# Mutating a minibinder against an NlpC/P60 domain-containing protein

The target is an NlpC/P60 domain-containing protein from a Deltaproteobacteria bacterium.

Target sequence: MSSIGCCLFYGCAPVQPLTAPSARTKPDAAFVDPADFHKIRALLYQQVEVWKGVPYRLGGLSKKGIDCSGFVYMTYLNQFNIRLPRSTYQQSQIGDHVFQHDLSAGDLVFFRIGYSTRHVGIYLENGLFAHASKSRGVMVSRLQDAYWSKRYWKAKRIKIDRL

Starting binder: SAYERELRRLRREQRNLGREYRYLERRRRRRAREQGRPPDDPSEEDLRQLREYYADVAEFLRQLDRFAAYYSPAGIAARAARAQ

Structure prediction before any mutation:
């Protein structure tokens, strides 16, 4: 399995229903105001300062312990009054796709850390993302570090209407 | 380059999807043995995992479409026009 096309032909396929492609939705051609990005970034750093060092706990949602999707959930609720789905898988299914080179503050970044195990964080700036690390709790890491770059899966953008 | 980085990521995801399918099949067979079920009688958990897997395959196919569109001549031209 060395090419993008091979997996889809070579014995991998129970039939998958293709979701109807959305009607060509007009992409949001208007980017968020640069002042809004600064505000979003500031709010994200405020959240990081409040939660930094909180230990990891699977299923956790408090200062006693929090998991990766829990940190994303609490951040979006606390800073943007937006209620996201609770699980990493569900969070990976919402929002608009973002290429890695187009990442902006608030974008969700997803990783594969095992065959079916996923991880999620929130992009800040300059390759930095905030997340609840299993080994170190809530912290900031770099996408360019070998561990994270090798495990990068995809990114999603949640619409943030009001700050 | 951003093109080469994204192409490497897509190739990695294709390999990951193949590995995940084989993992899910091994896990399904293991659970069937532990529960005394025939190997061709998947549980509700097995079915949920399989549905989630195929949703990820559909997402991968959409990422291929987006990659092709973004790096097509029309996509390149559109971005060049916007940069001016």
């Amino acid at each position: 399995m060395s090419s993008i096309g091979c997996c889809l032909f070579y014995g991998c396929a129970p039939v998958q229903p293709l979701t109807a492609p959305s009607a060509r939705t007009k992409p949001d051609a208007a980017f968020v105001d640069p002042a809004d990005f600064h505000k979003i970034r500031a709010l994200l750093y405020q959240q990081v300062e409040v939660w930094k060092g909180v230990p990891y706990r699977l299923g956790g949602l408090s200062k006693k312990g929090i998991d990766c999707s829990g940190f994303v959930y609490m951040t979006y609720l606390n800073q943007f009054n937006i209620r996201l789905p609770r699980s990493t898988y569900q969070q990976s299914q919402i929002g608009d796709h973002v290429f890695q080179h187009d990442l902006s503050a608030g974008d969700l970044v997803f990783f594969r850390i095992g065959y079916s195990t996923r991880h999620v964080g929130i992009y800040l700036e300059n390759g930095l993302f905030a997340h609840a690390s299993k080994s170190r709790g809530v912290m900031v890491s770099r996408l360019q570090d070998a561990y994270w770059s090798k495990r990068y899966w995809k990114a999603k953008r949640i619409k943030i209407d009001r700050l | 380059s951003a093109y080469e980085r994204e192409l490497r990521r897509l190739r990695r995801e294709q390999r990951n999807l193949g590995r995940e399918y084989r993992y899910l099949e091994r896990r399904r067979r293991r659970r069937a043995r532990e529960q005394g079920r025939p190997p061709d009688d998947p549980s509700e958990e097995d079915l949920r995992q399989l549905r989630e897997y195929y949703a990820d395959v559909a997402e991968f196919l959409r990422q291929l479409d987006r990659f092709a569109a973004y790096y097509s001549p029309a996509g390149i031209a559109a971005r060049a026009a916007r940069a001016q």

All structures and binding changes here are computed predictions rather than measurements.

## 1. R22→P

Against the reference, initially the starting design, R22→P is predicted to give a much poorer binder. Binder R22, in helix 1, has no lasting target contact, yet the proline variant cannot be placed reliably on the target. Proline lacks the backbone NH that a helix needs, so it probably distorts helix 1.

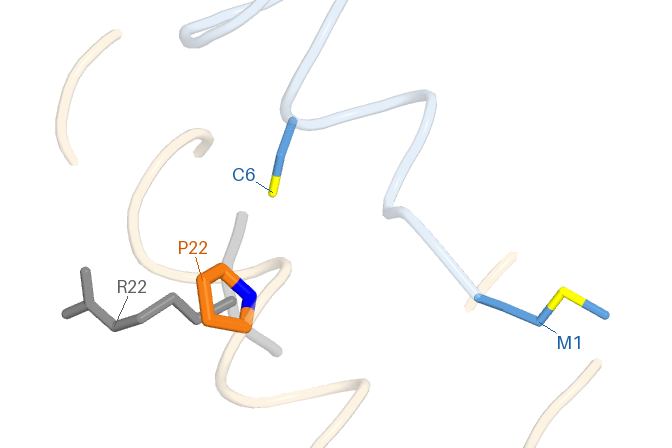
R22→P with target M1 and C6, showing the old side chain in gray, the new one in orange and target residues in blue. These views use one predicted model apiece and draw its polar contacts as dashes; the text goes by what most predictions agree on, which may be fewer bonds.

## 2. L17→Q

Modelling L17→Q suggests far poorer binding. Binder L17, in helix 1, only grazes target R112, and with glutamine no dependable binding arrangement emerges. That slight contact hardly explains the loss, so leucine may instead provide hydrophobic packing that a polar amide cannot.

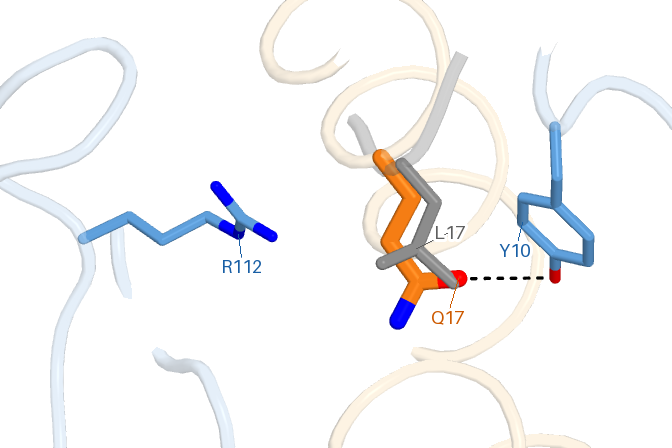
L17→Q with target Y10 and R112.

## 3. G18→N

With G18→N, predicted binding suffers badly. Binder G18, also in helix 1, has no consistent target partner, and the variant's placement is uncertain. The contacts offer no explanation, though asparagine may simply need more room than this position allows.

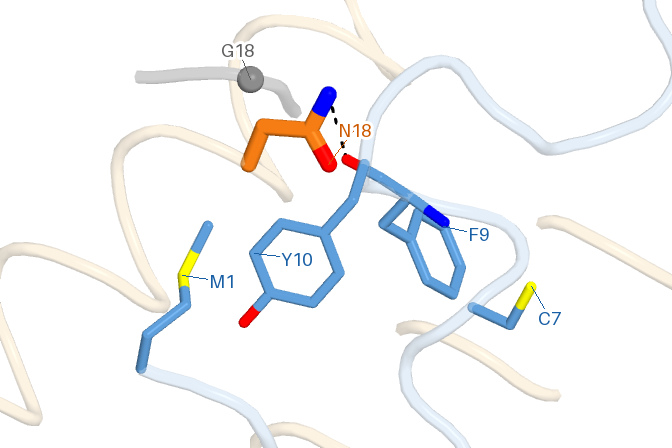
G18→N with target M1, C7, F9 and Y10.

## 4. L64→N

In terms of computed binding, L64→N is a step backward from the reference. Binder L64, in helix 2, makes no stable target contact, and the variant yields no trustworthy complex. Asparagine is polar and a poorer helix former than leucine, so the cost may lie in the binder's own fold.

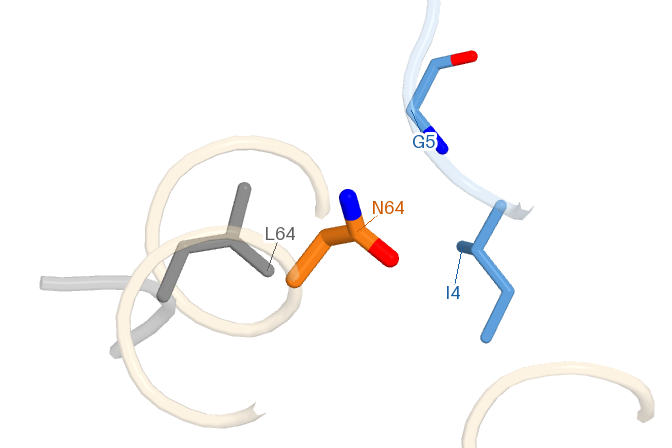
L64→N with target I4 and G5.

## 5. E6→M

Under E6→M, interaction with the target is expected to be disfavored. Binder E6, in helix 1, rests against target F99, while the methionine variant has no reliable placement. Methionine might seem a natural partner for an aromatic ring, but glutamate's polarity may suit the surrounding target loop better.

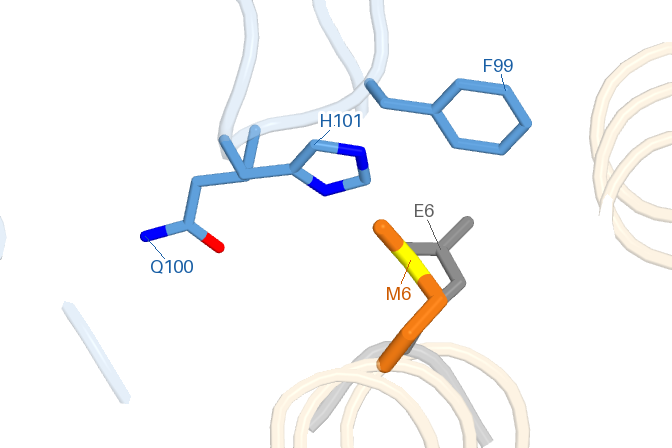
E6→M, laid onto the earlier design's pose, with target F99, Q100 and H101.

## 6. Q63→E

Against the reference, Q63→E wins on predicted binding by a wide margin. This helix 2 position lies against target H97 both before and after, and elsewhere binder E52 gains a backbone hydrogen bond to target Y89.

Glutamate keeps glutamine's shape while adding a negative charge, which plausibly suits a target surface carrying K154 and K156, although E63 forms no salt bridge itself. This variant becomes the reference.

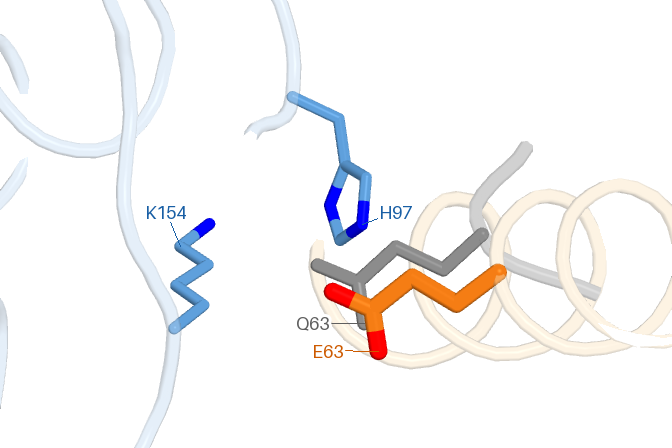
Q63→E with target H97 and K154.

## 7. E59→D

E59→D is predicted to leave binding about level with the reference. In helix 2, the shorter aspartate keeps the salt bridges to target K154 and K156 but gives up packing against K154.

As the binder shifts, its E6 gains a hydrogen bond to the target Q100 backbone, and its E13 and A55 settle against target W153 and Y89, respectively. Meanwhile, binder R12 loses target K150 and binder Y23 loses target S116. These changes seem to cancel, and the reference keeps E59.

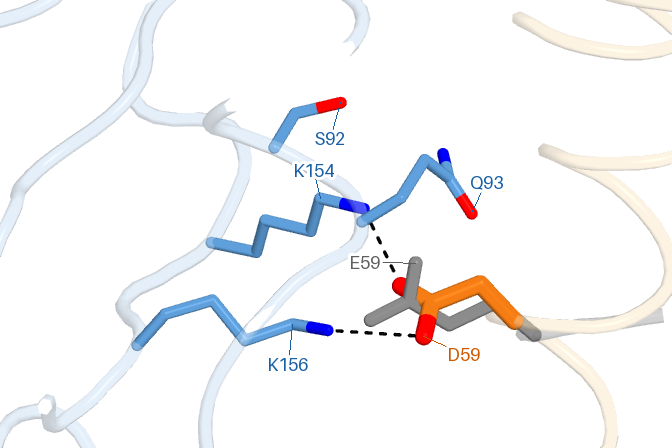
E59→D, with the old binder laid onto the new pose, and target S92, Q93, K154 and K156.

## 8. R12→N

Modelling R12→N suggests much weaker binding. Binder R12, in helix 1, hydrogen-bonds to the backbone of target K150 and Y152 and leans on K150. Asparagine merely brushes K150, and the binder moves. It is probably too short to reach the backbone groups that arginine holds.

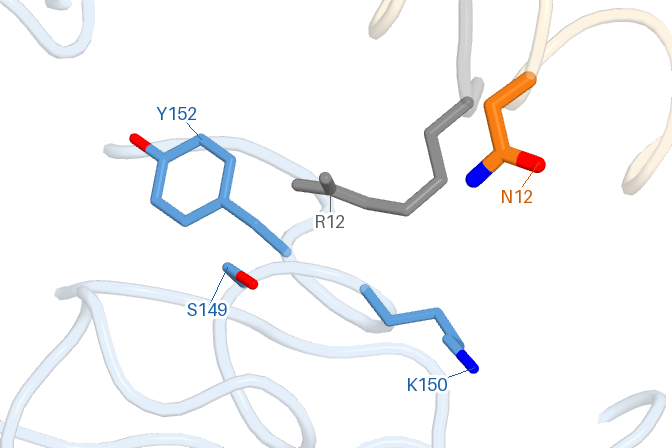
R12→N with target S149, K150 and Y152.

## 9. R66→H

With R66→H, predicted binding improves. Binder R66, in helix 2, hydrogen-bonds to target H97 and lies against H97 and F99, whereas histidine keeps only the F99 contact. Binder R12 also loses its hydrogen bond and packing with target K150.

Lost contacts do not explain a gain. Perhaps a compact ring suits F99, or removing a positive charge helps near the target's lysines. H66 joins E63 in the reference.

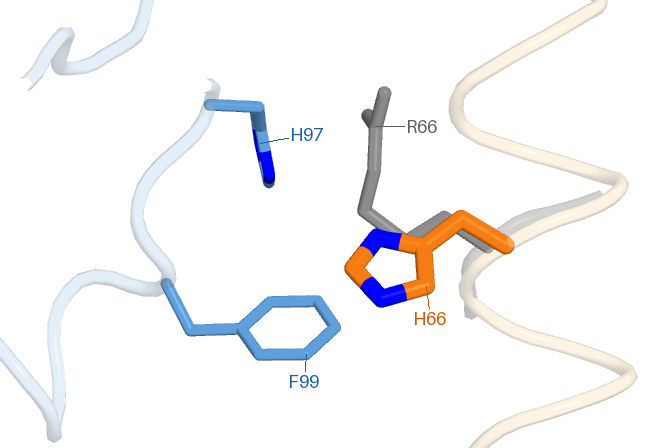
R66→H with target H97 and F99.

## 10. R9→Y

In terms of modelled binding, R9→Y is a large step backward. Binder R9, in helix 1, sits against target Y152 and hydrogen-bonds to the target W153 backbone. Tyrosine keeps the packing but loses that bond, which may be an important anchor.

The binder also shifts. Its H66 meets target H97, but its R5 leaves target Q100 and its E52 loses the backbone hydrogen bond to target Y89.

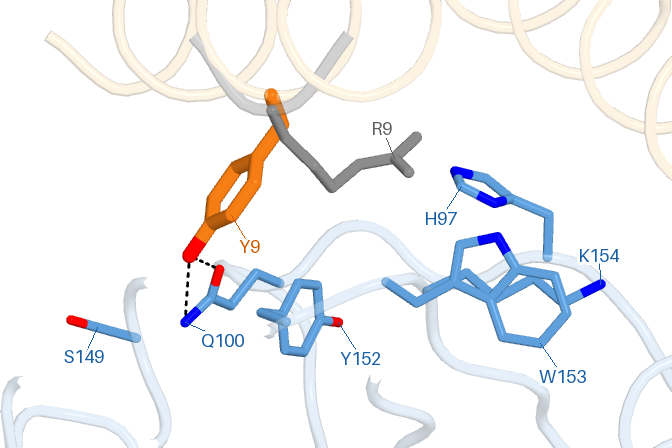
R9→Y with target H97, Q100, S149, Y152, W153 and K154.

## 11. Y23→I

Under Y23→I, binding is expected to be strongly disfavored. Binder Y23, in helix 1, covers target loop residues Y115 and S116, and with isoleucine the complex becomes uncertain. A short, branched side chain probably cannot replace the broad aromatic face against this loop.

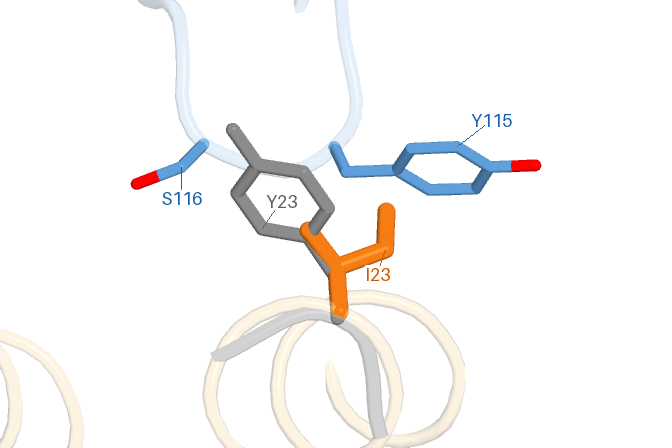
Y23→I, laid onto the earlier design's pose, with target Y115 and S116.

## 12. E59→D

Against the reference, which now carries H66, E59→D wins on predicted binding. Aspartate again keeps the salt bridges to target K154 and K156 and drops the K154 packing. This time it also hydrogen-bonds to target H97, including through its own backbone.

The binder repositions, with its E6 bonding to the target Q100 backbone and its E13 and H66 touching target W153 and H97, respectively. It gives up R5's contact with target Q100, Y23's with target S116 and E52's backbone bond to target Y89.

Only position 66 distinguishes this variant from variant 7, so histidine there may leave H97 freer to engage D59. The mutation is carried forward.

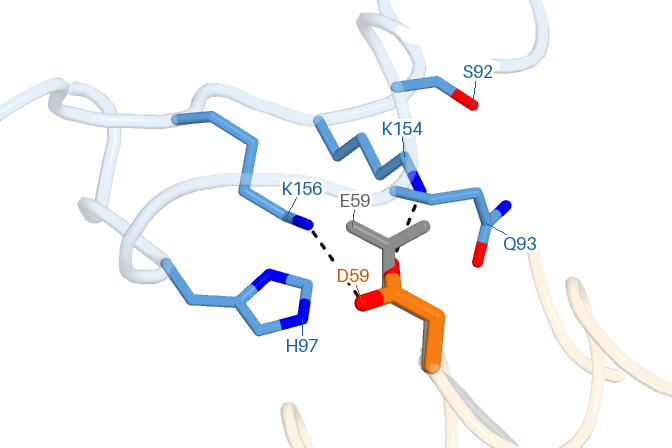
E59→D, with the old binder laid onto the new pose, and target S92, Q93, H97, K154 and K156.

## 13. A55→P

Against the reference, A55→P is predicted to give a far poorer binder. Binder A55, in helix 2, nestles against target Y89, while proline only skims Y89 and Q93. The binder shifts, and its neighboring D56 loses packing with target W153.

Binder Q14 and Y54 gain contacts with target L8 and V15, respectively, and binder E52 regains its backbone bond to target Y89. These apparently cannot offset a likely distortion of helix 2.

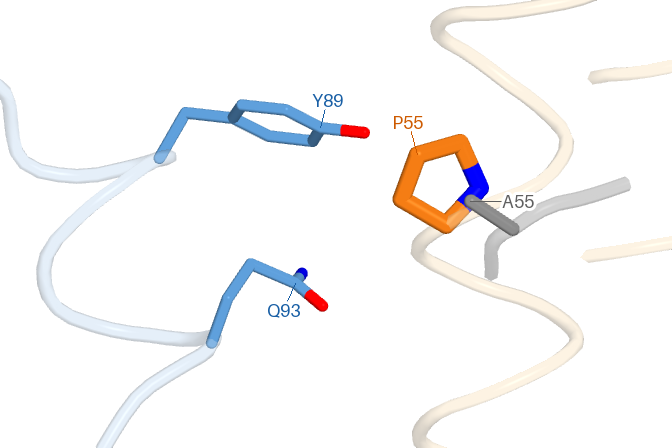
A55→P, with the old binder laid onto the new pose, and target Y89 and Q93.

## 14. R19→L

Modelling R19→L suggests essentially unchanged binding. Either side chain at this helix 1 position rests on target Y115, although the binder moves. The contact probably depends on arginine's hydrocarbon stem more than its charge. The reference keeps R19.

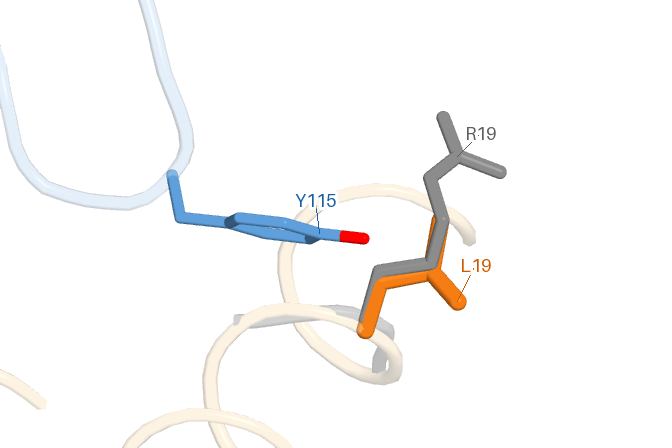
R19→L with target Y115.

## 15. A2→D

With A2→D, predicted binding is about the same. At the start of binder helix 1, both residues touch target H101 despite a shift in pose. The added carboxylate finds no salt bridge, which may be why it brings no benefit, and A2 stays.

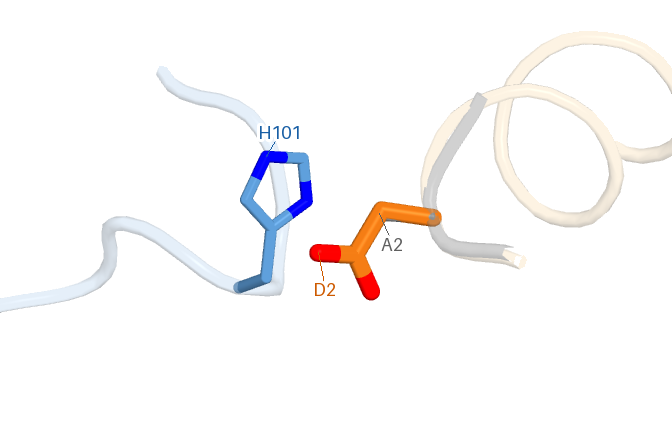
A2→D with target H101.

## What the predictions favor

The best design combines Q63→E, R66→H and E59→D. It has a confidently modelled interface and is predicted to bind far better than the starting binder.

Final binder: SAYERELRRLRREQRNLGREYRYLERRRRRRAREQGRPPDDPSEEDLRQLREYYADVADFLRELDHFAAYYSPAGIAARAARAQ

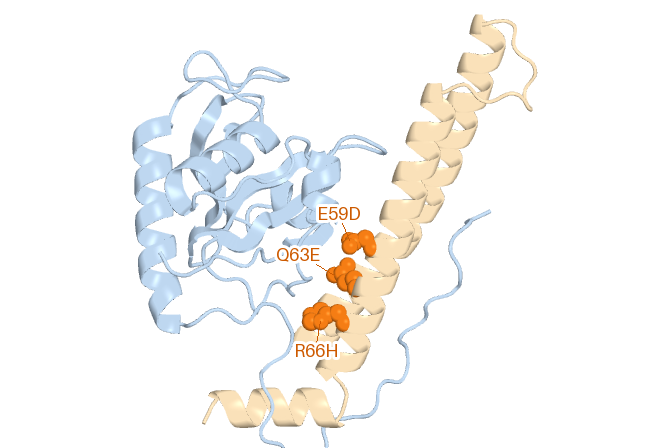
The final complex, with the target in pale blue, the binder in pale orange and side chains that differ from the start as orange spheres.

On binder helix 1, the predictions favor long hydrogen-bond donors at R9 and R12, which reach the backbone of target W153 and Y152, and an aromatic residue at 23 against target Y115. Glutamate is preferred to methionine at 6, while position 19 tolerates leucine and position 2 tolerates aspartate.

On binder helix 2, they favor glutamate at 63 beside target H97 and histidine at 66 against target H97 and F99. With H66 present, aspartate is preferred at 59, where it links target H97, K154 and K156. Binder E13, E20 and D56 supply further acids for target R112 and R118, and binder Y70 engages target F99, H101 and D102, though these four positions are untested.

The predictions argue against proline within either helix, polar replacements for binder L17 and L64, and asparagine in place of binder G18. Overall, they favor intact helices that present acids to the target's basic side chains and arginines to its exposed backbone.